# Reading a nanobody's interface with Dynein light chain Tctex-type 1

The starting design is a 121-residue nanobody that sits on a largely helical surface of its target, Dynein light chain Tctex-type 1, mainly through its CDR2 and CDR3 loops.

Target sequence: MDENLNSIVSEETTFPVDDVSKIIKSAVEEVIERNTYQHSKVKQWSDKIVEQVLNHLKDLNKSFKYITTCVIMQKNGAGFHTASSCFWDPATDGSCTVRWENKSMYCIISVFGLAI

Starting nanobody: QVQLQESGGGLVQAGGSLRLSCAASGRISSNYAMGWFRQAPGTEREFVAAIYRKIDLAYYADSVKGRFTISIDKAKNTVYLQMNSLKPEDTAVYYCAAGEHLRLPGSKLYWGQGTQVTVSS

Residues are numbered sequentially along each chain, not by an antibody scheme. All structures and binding effects here are computed, not measured.

In CDR2, the binder's I55 and L57 lie against target K22 and I23, with L57 also reaching D19. Binder Y52 and Y59 each hydrogen-bond to target D59. In CDR3, H101 rests on target N55 and H56, while the backbone of L102, R103 and L104 bonds to that same D59. Keep binder Y59 and target D59 distinct as you read. Every swap is made in the binder, and the starting design is the first running best.

## The loops around target D59

Q: Step 1 swaps L to F at position 102. A colleague thinks this variant will bind more poorly than the running best. Does the prediction agree?

A: Yes, it is predicted to bind far more poorly, and the swap is dropped. L102 bonds to target D59 through its backbone, which phenylalanine could also do, yet the variant has no reliable placement on the target. The contacts do not explain the loss.

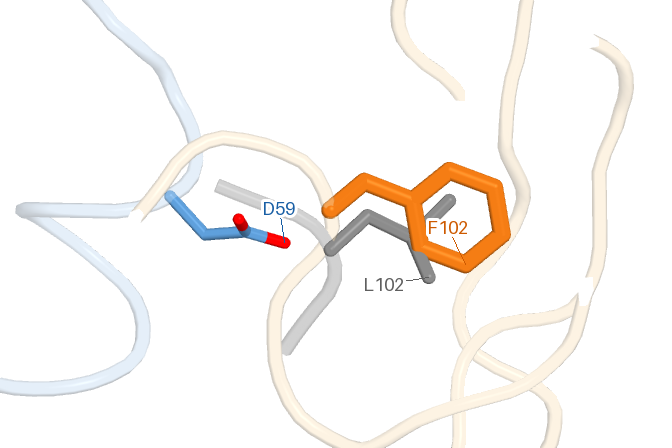
L to F at position 102, with the old side chain in gray, the new one in orange and target D59 in blue. Dashes in these pictures mark polar contacts in a single prediction; the text counts only contacts that most of the models share.

Q: How does step 2, Y to F at position 59, compare with the running best?

A: It probably underperforms by a wide margin, so tyrosine stays. Binder Y59 hydrogen-bonds to target D59 and lies against D59 and L60, whereas the variant cannot be positioned with confidence. Phenylalanine lacks only the hydroxyl, which suggests that this group's bond to the aspartate matters.

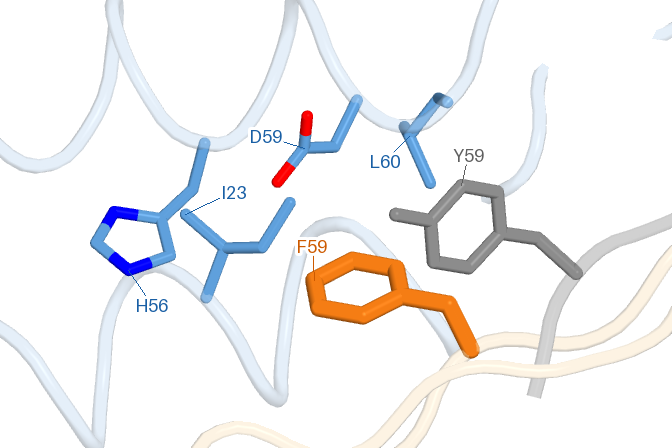
Y to F at position 59, with target I23, H56, D59 and L60.

Q: Step 3 combines H to R at position 101 with R to L at position 103. Is it true that this would impair recognition of the target?

A: True, predicted recognition is badly impaired, and neither swap is kept. H101 had touched target N55 and H56, and R103 had touched D59 and N61. No dependable arrangement emerges for the variant, and the blame cannot be divided between the swaps.

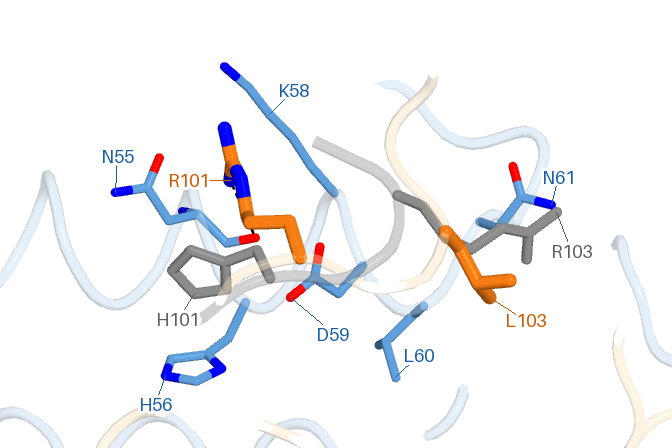
H to R at position 101 and R to L at position 103, with target N55, H56, D59 and N61 among the residues drawn.

Q: Is the interaction likely to be reinforced by step 4, Y to G at position 59 together with L to F at position 102?

A: No, it is likely to be severely undermined, and the pair is discarded. Glycine removes the ring and hydroxyl that met target D59 and L60, and no convincing complex is found. The swap at 102 already fails alone in this background, so glycine's share is unclear.

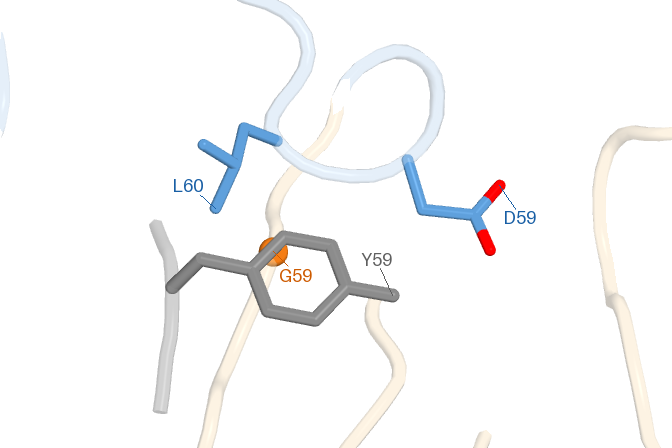
Y to G at position 59, with target D59 and L60.

Q: Step 5 swaps R to H at position 103. My colleague expects poorer binding than the running best. What is your view?

A: The prediction sides with your colleague, so the swap is set aside. R103 lies along target D59 and N61 and bonds to D59 through its backbone; where H103 would sit is uncertain. Histidine is shorter and mostly neutral, which may matter in this background, but the contacts establish no cause.

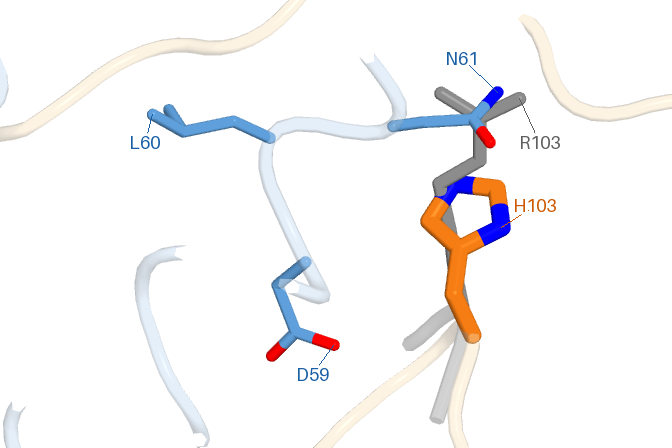
R to H at position 103, with target D59, L60 and N61.

Q: How would you rate step 6, Y to R at position 59, against the running best?

A: It probably underperforms, and the starting design stands. Arginine could in principle pair with target D59, but the variant finds no trustworthy fit. A flexible, charged chain seems a poor substitute for a ring that both lies against target L60 and presents a hydroxyl to D59.

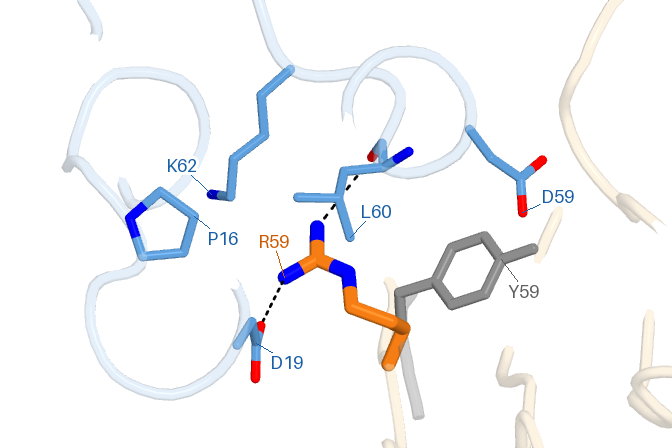
Y to R at position 59, with target P16, D19, D59, L60 and K62.

Q: Step 7 swaps H to Y at position 101. Would recognition of the target suffer?

A: No, recognition is predicted to improve, and this variant becomes the running best. Y101 keeps histidine's contacts with target N55 and H56 and also reaches D59. The larger ring plausibly covers more of this helix.

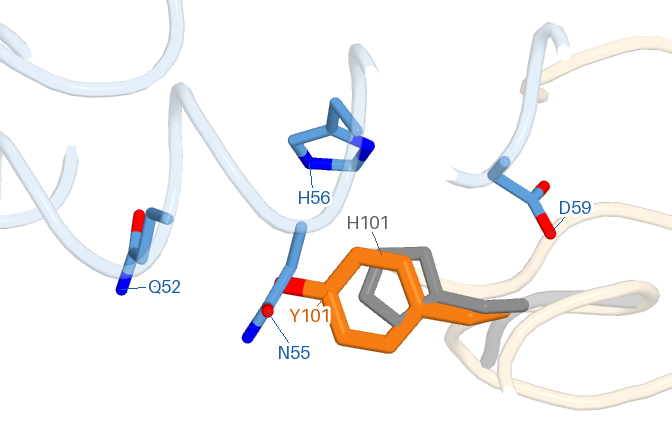
H to Y at position 101, with target Q52, N55, H56 and D59.

## CDR2 and the target's helices

Q: Is step 8, I to V at position 55 plus L to Y at position 57, likely to strengthen the interaction?

A: No, it is expected to weaken it greatly, and both swaps are dropped. In the running best, I55 leans on target K22, and L57 on D19 and I23. The variant has no well-defined position. Shortening one side chain while enlarging its neighbour may spoil the fit, though either swap could be responsible.

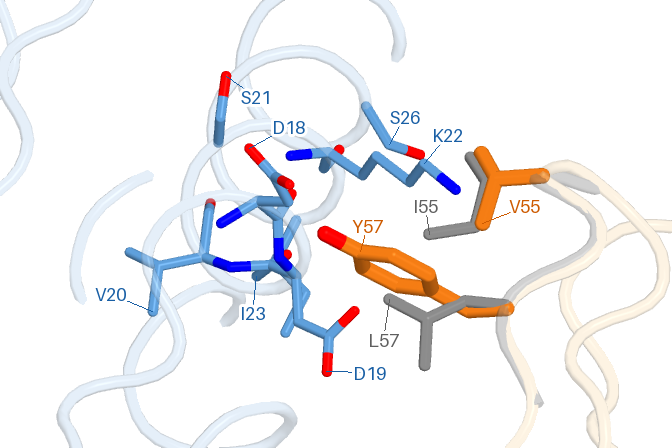
I to V at position 55 and L to Y at position 57, laid onto the earlier design's pose, with target residues including D19, K22 and I23.

Q: Step 9 makes Y to K at position 52 and R to H at position 103. My colleague suspects it binds more poorly than the running best. Is that so?

A: No, it is predicted to bind more strongly, and both swaps join Y101 in the running best. Y52 hydrogen-bonded to target H56 and D59. K52 still bonds to and touches H56, and its positive charge forms a salt bridge with D59. H103 retains arginine's contacts, while elsewhere binder K54 gains a salt bridge with target E30.

The new charge pairing is a tempting explanation, since the swap at 103 lost on its own in step 5. But that was before Y101 arrived, and K52 is not tested alone, so the credit belongs to the pair.

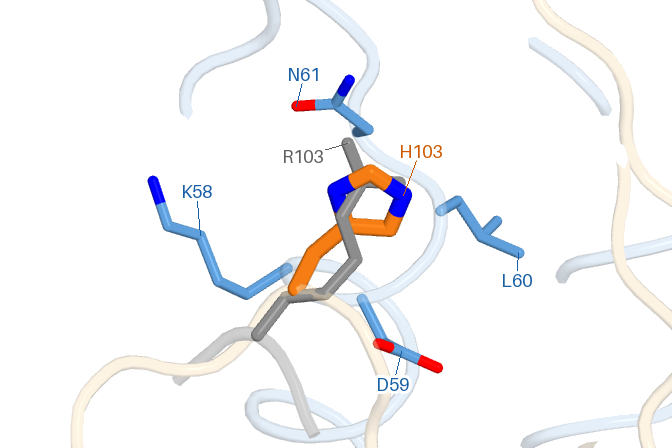
R to H at position 103, with target K58, D59, L60 and N61.

Q: How does step 10, Y to T at position 59, fare against the running best?

A: It probably falls short and is not kept. T59 only grazes target L60 and loses tyrosine's hydrogen bond and packing with D59. Threonine has a hydroxyl too, but apparently on too short a side chain to reach the aspartate.

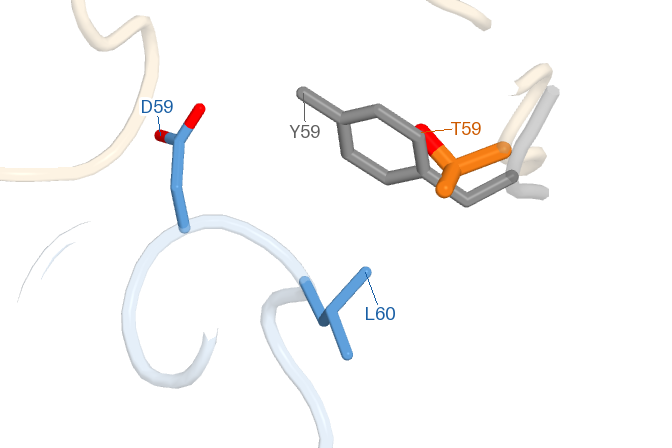
Y to T at position 59, with target D59 and L60.

Q: Suppose someone claims that step 11, I to P at position 55, would impair recognition. True?

A: True, computed recognition falls sharply, so isoleucine stays. I55 nestles against target K22 and I23, while the proline variant cannot be reliably placed. Proline restricts the backbone and lacks an amide hydrogen, so it may distort the loop as well as sacrifice that packing.

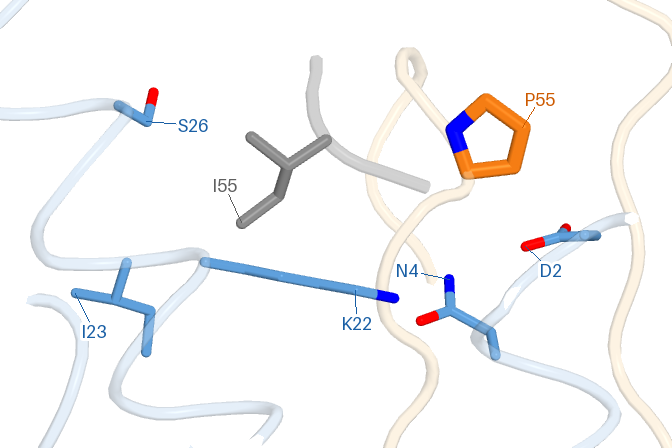
I to P at position 55, laid onto the earlier design's pose, with target residues including K22, I23 and S26.

Q: Is the interaction likely to be reinforced by step 12, Y to G at position 59 on its own?

A: No, it is likely to be heavily undermined, and the swap is rejected. No side chain remains to meet target D59 and L60, and the model settles on no credible complex. Unlike step 4, this isolates glycine and shows that it is costly by itself in the present background.

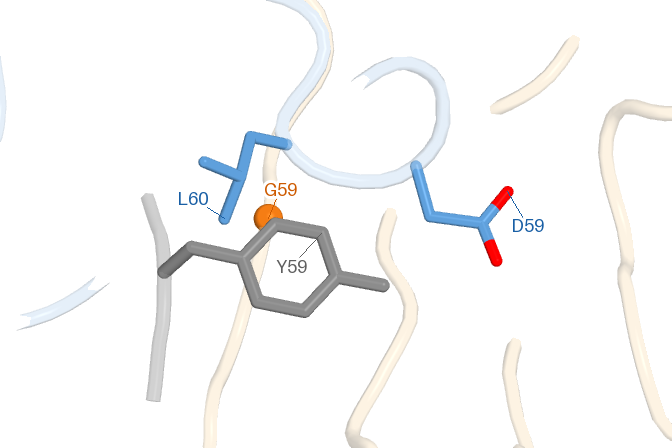
Y to G at position 59, beside target D59 and L60.

Q: Step 13 pairs K to H at position 52 with L to Y at position 57. My colleague again expects poorer binding. Would you agree?

A: Yes, predicted binding is far poorer, and neither swap is carried forward. H52 still touches target H56 but loses lysine's hydrogen bond to it and the salt bridge with D59. Y57 stays on target D19 and I23, trading K22 for L60. Elsewhere, binder I55 gains contact with target S26, and binder D62 leaves target E12. The lost polar bonds are a plausible cause, but Y57 also featured in the loss at step 8, so either swap may contribute.

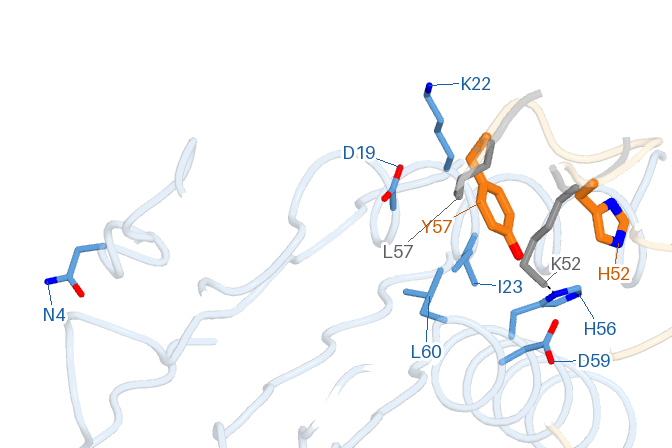
K to H at position 52 and L to Y at position 57, with target residues including D19, K22, I23, H56, D59 and L60.

## CDR3 and CDR2 beside target D59 to N61

Q: Step 14 revisits L to F at position 102. How does it compare with the current running best?

A: It probably outperforms it, and F102 is carried forward. Like leucine, F102 bonds to target D59 through its backbone, and nearby binder L104 now presses against D59. The ring gains no contact of its own, so it may act by adjusting the loop. The same swap lost heavily in step 1, which suggests that its effect depends on some combination of K52, Y101 and H103.

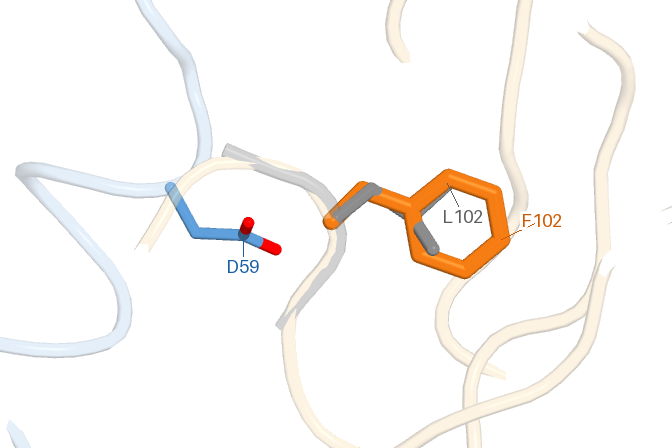
L to F at position 102, with target D59.

Q: Step 15 makes F to H at position 102 and H to D at position 103. Is it fair to say that recognition would be impaired?

A: Yes, modelled recognition is much worse, so F102 and H103 remain. Both bond to target D59 through their backbones, and H103 also bonds to the backbone of D59 and touches D59 and N61. The variant's placement is unresolved. An aspartate so near target D59 might be repelled, but that cannot be separated from the change at 102.

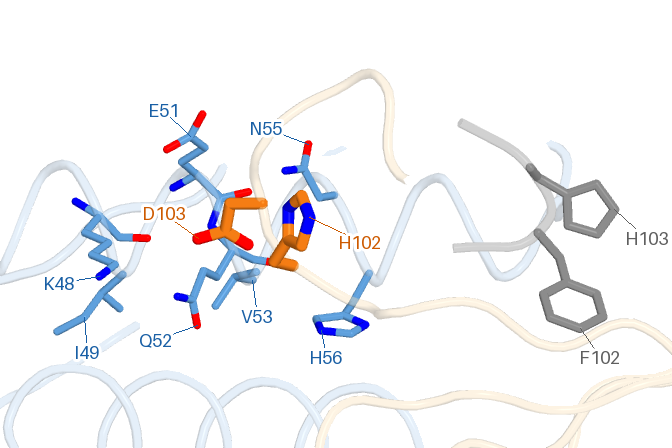
F to H at position 102 and H to D at position 103, laid onto the earlier design's pose, with target residues including Q52, N55 and H56.

Q: Is step 16, Y to E at position 59, likely to reinforce the interaction?

A: No, it is predicted to undermine it severely, and tyrosine stays. E59 merely brushes target D59, L60 and N61, and the hydrogen bond is gone. Binder K52 also loses its packing against target H56, and binder L57 against I23. Binder K65 moves away from the like-charged target K62, evidently without compensating. Repulsion between glutamate and target D59 probably adds to the cost of removing tyrosine.

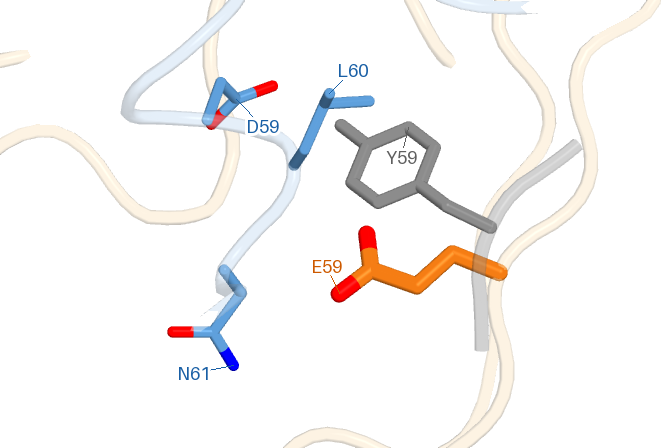
Y to E at position 59, with target D59, L60 and N61.

## The interface as a whole

The overall best design comes from step 14. It carries Y to K at position 52, H to Y at position 101, L to F at position 102 and R to H at position 103. It is predicted to be far better than the start, with a confidently modelled interface.

Final nanobody: QVQLQESGGGLVQAGGSLRLSCAASGRISSNYAMGWFRQAPGTEREFVAAIKRKIDLAYYADSVKGRFTISIDKAKNTVYLQMNSLKPEDTAVYYCAAGEYFHLPGSKLYWGQGTQVTVSS

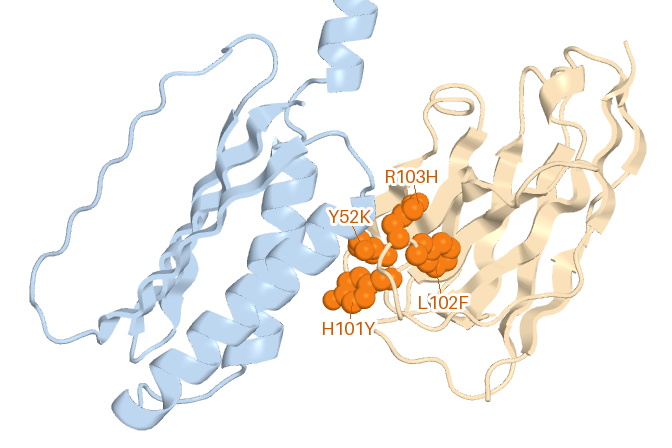
The final complex, with the target in pale blue, the binder in pale orange and the side chains that differ from the start as orange spheres.

The predictions favor a binder that surrounds target D59. At binder position 59 they favor tyrosine, whose ring lies against target D59 and L60 while its hydroxyl reaches the aspartate; F, G, R, T and E all fare worse. At position 52, lysine supplies a salt bridge to D59 and a hydrogen bond to target H56, though its benefit is seen only together with H103.

In CDR3, they favor tyrosine at 101 across target N55, H56 and D59, with the backbone at 102 and 103 bonding to D59 and L104 packed alongside. Phenylalanine at 102 and histidine at 103 suit the final combination, although each loses when placed alone in the starting design.

On the other helix, the favored design keeps aliphatic I55 and L57 against the patch formed by target D19, K22 and I23, while binder N31 and K54 offer target E30 a hydrogen bond and a salt bridge. The predictions argue against replacing Y59 or putting proline at 55. More tentatively, because the evidence comes from paired swaps, they also discourage tyrosine at 57, histidine at 52 and an acidic side chain at 103.